Editing a minibinder against dipicolinate synthase subunit B

The target is bacterial dipicolinate synthase subunit B.

Target sequence: MIGYAICGSFCTFKKSLEALGELISAGYDVQPIMSERAYSTDTRFFAAEDFRSRLREITKREIIHTVEDAEPLGPKRPLDALIIAPCTGNTLAKIARGITDTAVTMAAKAHLRCDRPLLIALASNDAMSQNLQNIASLITRRGVYLVPMRQDDPVGKPHSLVADMSMLGDSLAAMKNGQQLRPLFLEPKG

Starting binder sequence: MSKDKKKKEKEFKKLKKEIDEKIEEVIKLLKLHDQDGSGDPKELQKAKREFFKVIDEVIDNRKKDD

Predicted structure:
Amino acid sequence: MIGYAICGSFCTFKKSLEALGELISAGYDVQPIMSERAYSTDTRFFAAEDFRSRLREITKREIIHTVEDAEPLGPKRPLDALIIAPCTGNTLAKIARGITDTAVTMAAKAHLRCDRPLLIALASNDAMSQNLQNIASLITRRGVYLVPMRQDDPVGKPHSLVADMSMLGDSLAAMKNGQQLRPLFLEPKG
Amino acid sequence: MSKDKKKKEKEFKKLKKEIDEKIEEVIKLLKLHDQDGSGDPKELQKAKREFFKVIDEVIDNRKKDD
Repeated sequence: MIGYAICGSFCTFKKSLEALGELISAGYDVQPIMSERAYSTDTRFFAAEDFRSRLREITKREIIHTVEDAEPLGPKRPLDALIIAPCTGNTLAKIARGITDTAVTMAAKAHLRCDRPLLIALASNDAMSQNLQNIASLITRRGVYLVPMRQDDPVGKPHSLVADMSMLGDSLAAMKNGQQLRPLFLEPKG
Repeated sequence: MSKDKKKKEKEFKKLKKEIDEKIEEVIKLLKLHDQDGSGDPKELQKAKREFFKVIDEVIDNRKKDD
């Protein structure tokens, strides 16, 4: 059972669903998890209900979106791995600080306390400030791995850092072998 | 052994200092970009790459429980 947690970086939702679809096609059994903001917010990318319906169809499971429902995912209902894709900079900071006020942050804390692997696909417009320190803090923990990241527009958006969702499957495979997929910081596209 | 553990702790302390230095360099260069678009985009990208090189060293240091 793989946990697949989705935070409110809405511009990456289509690519996150594509990466999830590839995991399902590869035969993984997946438990969807959403932050409340991702769960309930209508955006120009998706109506919230449309996204939730797609997620339920792909996984054949109800979505965990409350702290109370996420709490058992550590000791009572262990996951083989937890993926957060996308992970906002805010969620990254909360995980680094041990704050558990969303389903995603609670699942991450409960999962890491069980010494099970966590894969983070960061998607943040403001990653290159305090979140560099949060990245460094989290990566010192055994069992924390990152999907390789790039900047889509390093001149126009120099703070931005976004995981390449097409590398999520390869990152999961590497993580299962205790390996971090590299390079972590990718060349800009084209 | 206790010697191996002390060596790992010393290396980690050195890496933590290096992380802080690389973060300060990225933040410095980002401020130049934010204020008026001045600064060399190549220098900023280099600073970012240097930070992630240190992250790679941190990952290598933590793998020793395999």

All structures and outcomes here are computed predictions, and none has been checked by experiment.

1. F51L, in the binder's second helix, is predicted to impair binding. Both side chains rest against target L132, but with leucine, binder I19 and I55 lose touch with target A136, and binder D56 loses its salt bridge to target R182. A few contacts form elsewhere, yet the larger ring probably seats the two helices better.

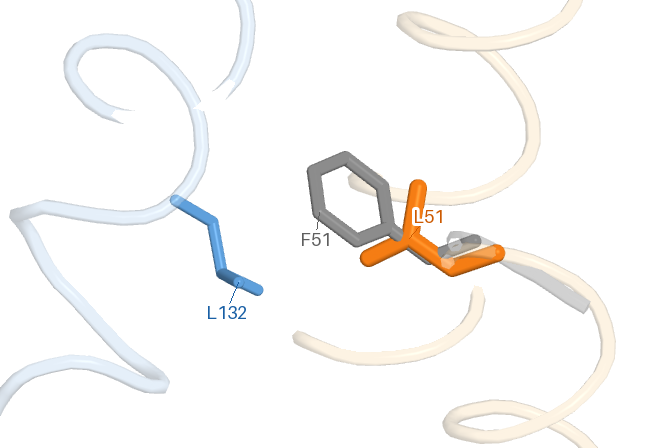
F51L beside target L132, with the old side chain in gray, the new one in orange and the target in blue. Only one of the repeated predictions is pictured each time, with dashes for its possible hydrogen bonds; the text goes by what most predictions agree on, which may be fewer bonds.

2. K48S+R62K, both in the second helix, leaves predicted binding about the same. Serine keeps only target F185, giving up M128 and hydrogen bonds to Q151 and the P158 backbone. Lysine at 62 preserves arginine's hydrogen bonds to the target backbone at I139, R141 and V144. These, with new packing by binder L44, Q45 and F52, may cushion the losses. The starting design remains the current lead.

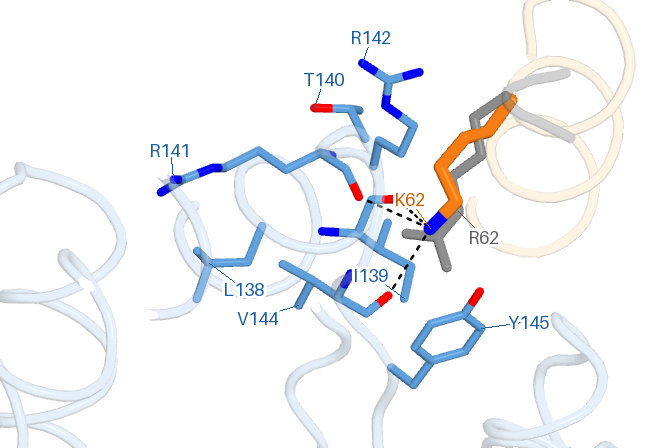
R62K with target I139, T140, R141, R142 and V144.

3. With R49A, in the second helix, the modelled interaction gets weaker. Alanine still touches target F185 but cannot replace arginine's salt bridge to target E187, and the pairing of binder D65 with target R142 also disappears. The loss of complementary charge is the likely cost.

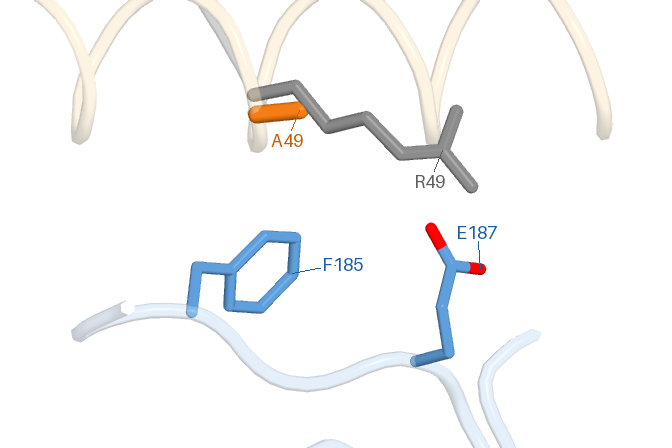
R49A next to target F185 and E187.

4. F51L+I59L makes the modelled interface deteriorate sharply. L51 again meets target L132, while L59, further along the second helix, keeps target I139 and Q180 and adds L184. However, binder I19 and V26 come away from target A136 and L132, and binder K48 loses its hydrogen bond to target P158. The drop exceeds that of F51L alone, suggesting that isoleucine's shape matters at 59, at least in this combination.

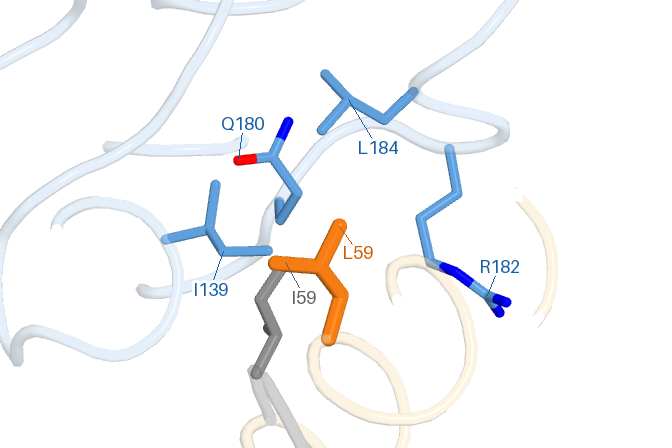
I59L among target I139, Q180, R182 and L184.

5. Predicted binding is weaker with L30F, in the first helix. The ring meets the same target residues as leucine: M128, P158 and H159. Nearby binder D34 loses its hydrogen bond to target H159, so the extra bulk may disturb a site that leucine already fills adequately.

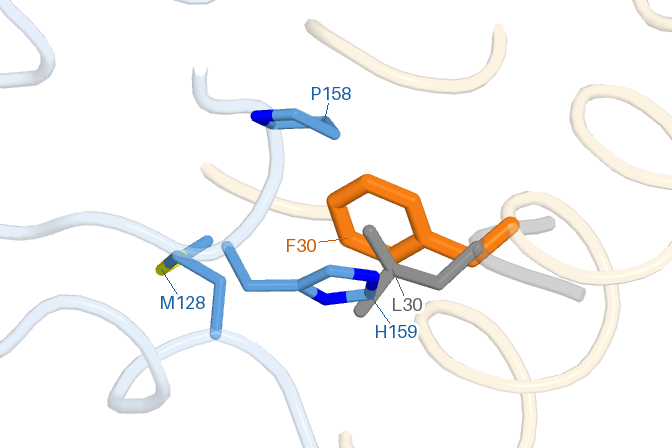
L30F against target M128, P158 and H159.

6. L30E makes no appreciable difference to the modelled interaction. Glutamate still lies against target M128 and H159, and exchanges the P158 contact for hydrogen bonds to S129 and H159. Those bonds plausibly offset the cost of placing a charge here, and a flexible chain may fit more easily than a ring. The edit is not kept.

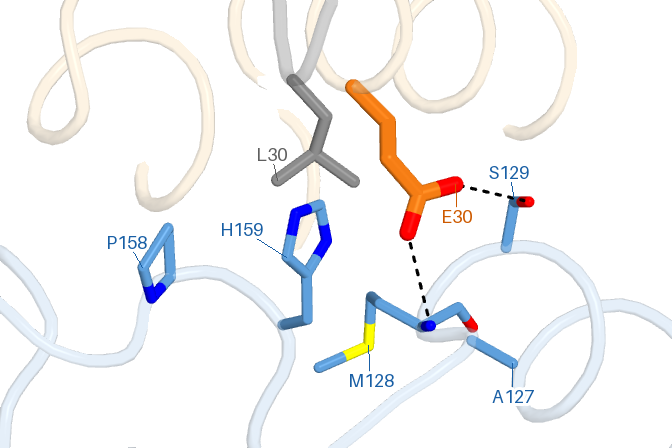
L30E with target M128, S129, P158 and H159.

7. D20G+Q45K, one edit in each helix, is predicted to impair binding. Binder D20 only grazes target Q133, and glycine makes no lasting contact. Binder Q45 brushes target Q151, P154, F185 and P188, whereas lysine just reaches E187. The distant salt bridge from binder D65 to target R142 is lost too. These contacts explain little; glycine may destabilize the first helix, but neither edit is tested alone.

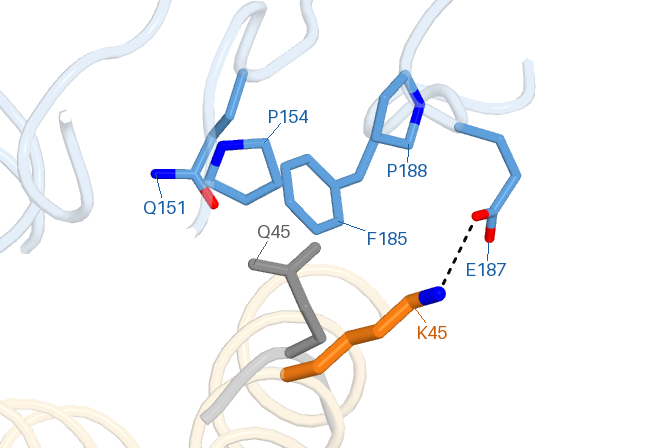
Q45K near target Q151, P154, F185, E187 and P188.

8. The modelled interface deteriorates with D56E+R62M, both in the second helix. Glutamate trades the salt bridge to target R182 for packing and a backbone hydrogen bond at target L184. Methionine lies against target T140 and R141, but its side chain cannot donate hydrogen bonds to the backbone of I139, R141 and V144. Lysine kept those bonds in step 2, so their loss is a plausible cause, though D56E may contribute.

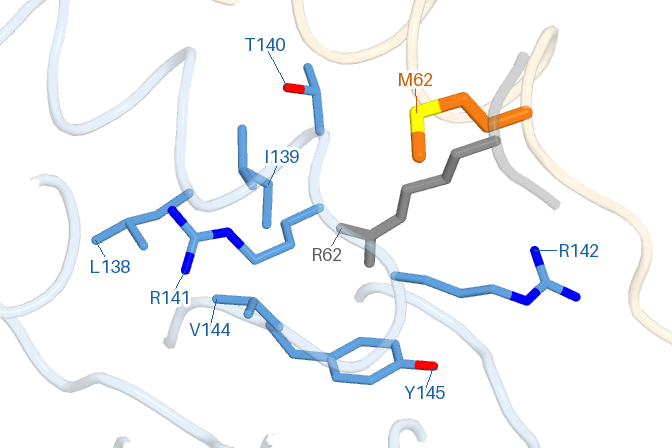
R62M beside target I139, T140, R141, R142 and V144.

9. With V58N+I59F, late in the second helix, predicted binding is much weaker. Asparagine replaces valine's packing against target I139 and T140 with a hydrogen bond to the I139 backbone. Phenylalanine retains target I139 and Q180 and adds L184, while binder D56 swaps its salt bridge to target R182 for hydrogen bonds. A polar group on a hydrophobic patch, an oversized neighbor, or both could be responsible.

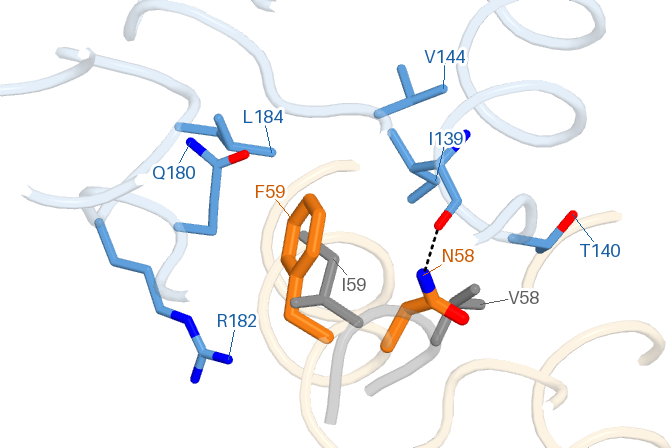
V58N+I59F with target I139, T140, Q180, R182 and L184.

10. K63D, near the end of the second helix, is predicted to improve binding. Lysine only skims target G178 and Q179, and aspartate skims G178 alone, so direct contacts do not explain the gain. Charge may: this end of the binder faces target R141, R142 and R182, which should favor an acidic residue over a basic one. The K63D design becomes the current lead.

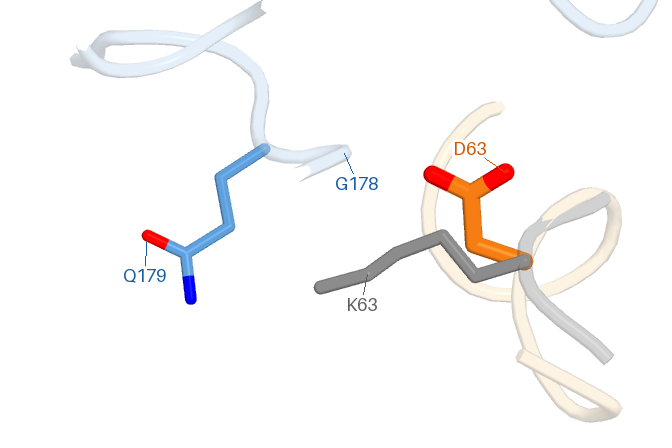
K63D near target G178 and Q179.

11. D34E, in the first helix, leaves the modelled interface about as good as that of the current lead. Either acid hydrogen-bonds to target H159. The longer one also rests against that histidine, and binder H33 picks up target V155, but these additions apparently count for little. D34 stays.

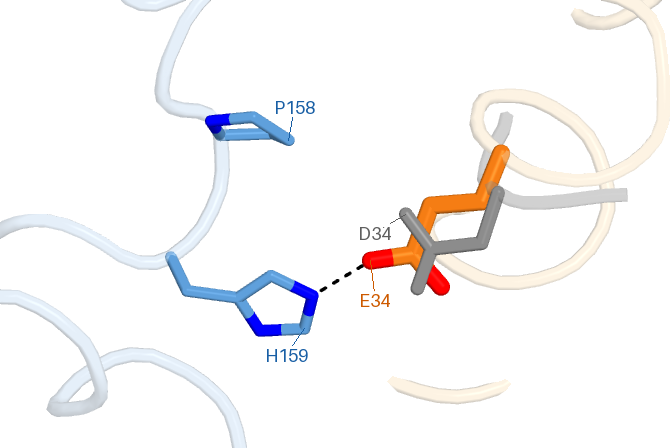
D34E beside target P158 and H159.

12. The modelled interaction gets stronger with K48I+D56G. Isoleucine keeps lysine's packing against target M128, Q151 and F185 without its hydrogen bonds, and may suit this largely nonpolar patch by sparing it a charge. Glycine gives up the salt bridge to target R182 but hydrogen-bonds to it through the binder's backbone. Early in the same helix, binder P41, L44 and Q45 gain contacts with target V155, P158 and P188, respectively, suggesting a closer fit. Neither edit can be credited separately, and both join K63D in the current lead.

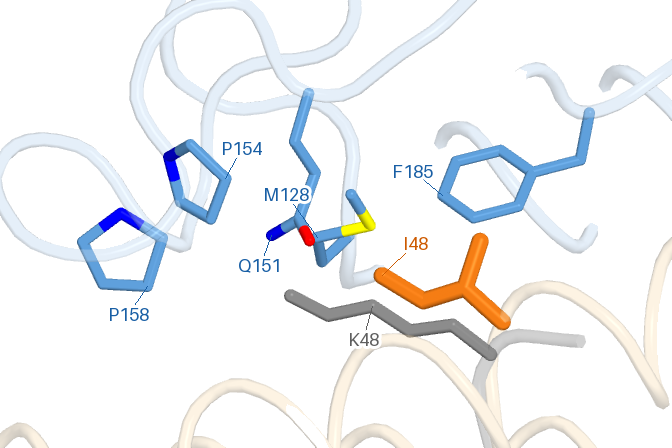
K48I among target M128, Q151, P154, P158 and F185.

13. P41Y+I59A, toward opposite ends of the second helix, weakens predicted binding. Tyrosine keeps proline's contact with target V155 and adds P154. Alanine still reaches target I139 and Q180, but offers much less hydrophobic surface. Binder L44 also parts from target P158, and binder G56 loses its hydrogen bond to target R182, consistent with a helix that sits less snugly.

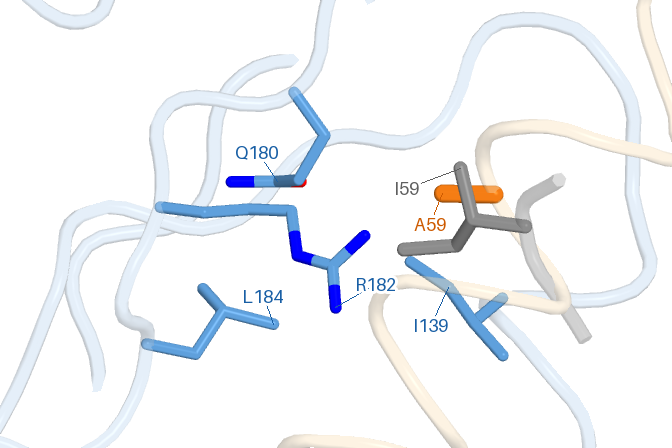
I59A with target I139, Q180, R182 and L184.

14. Predicted binding holds roughly steady with P41Y+E57Q. Tyrosine again covers target P154 and V155, while position 57, in the second helix, has no persistent target contact as either residue. Since P41Y is tolerated here, I59A is the likelier cause of the previous decline. The current lead is unchanged.

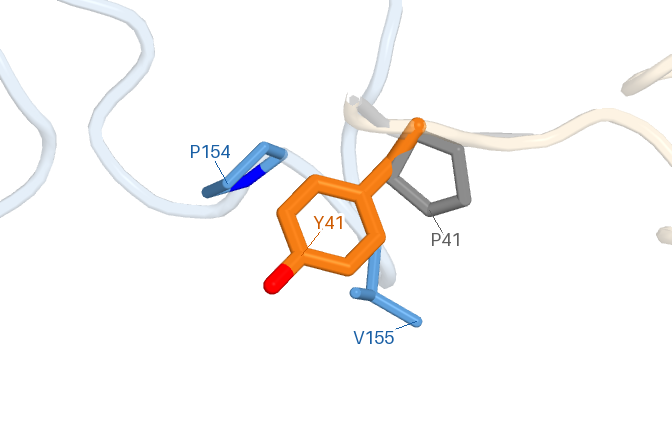
P41Y against target P154 and V155.

15. P41Y alone also has little effect on the modelled interaction. The ring adds target P154 to the existing V155 contact, and binder Q45 gains a hydrogen bond to target Q151 and packing against F185, without a net benefit. This implies that E57Q is close to neutral and strengthens the case against I59A. P41 is retained.

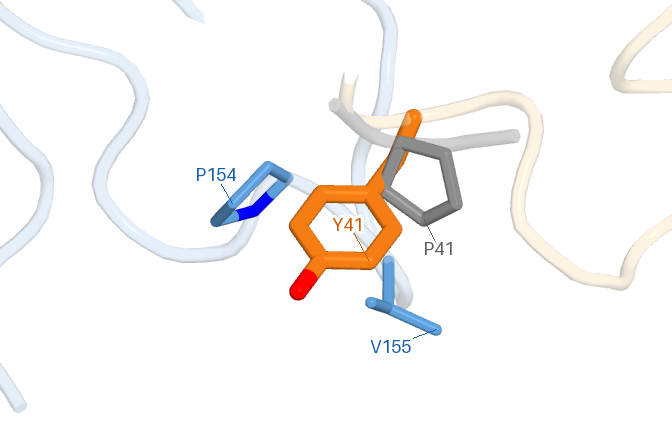
P41Y as a single edit, beside target P154 and V155.

The best design is the one from step 12, carrying K48I+D56G+K63D. Its predicted binding is much stronger than that of the starting design, and its interface is modelled with confidence. In this model binder D63 forms a salt bridge with target R142, in keeping with the charge explanation in step 10.

Final binder sequence: MSKDKKKKEKEFKKLKKEIDEKIEEVIKLLKLHDQDGSGDPKELQKAIREFFKVIGEVIDNRDKDD

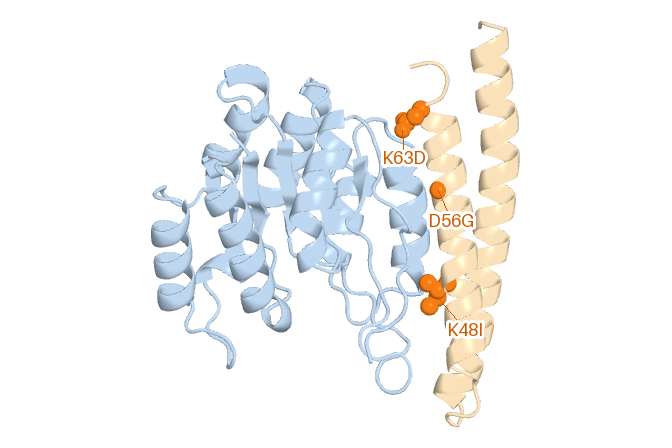
The final complex, with the target in pale blue, the binder in pale orange and the edits K48I+D56G+K63D as orange spheres.

The predictions favor a binder with a closely fitted hydrophobic face. Binder I19, I23, V26, F51, I55, V58 and I59 cover the target helix from L132 to T140, while binder I48 and F52 lie on the neighboring patch around target M128, M149, L161 and F185. Of these positions, only 48, 51, 58 and 59 are varied. Phenylalanine does better than leucine at 51, and isoleucine at 48 is favored together with glycine at 56. Valine at 58 and isoleucine at 59 are best kept: every design replacing either fares worse, although always with a second edit present.

Around that face, the models favor arginine at binder 49 for target E187, a hydrogen-bond donor such as arginine or lysine at 62 for the target backbone, and aspartate at 63 near target R142. Either acid serves at binder 34 opposite target H159, and position 30 accepts leucine or glutamate. The predictions argue against a bulky ring at 30 or alanine at 49 and, less certainly, against methionine at 62 or glycine at 20 paired with lysine at 45. Extra contacts at the rim, such as those from tyrosine at 41, bring no predicted gain by themselves.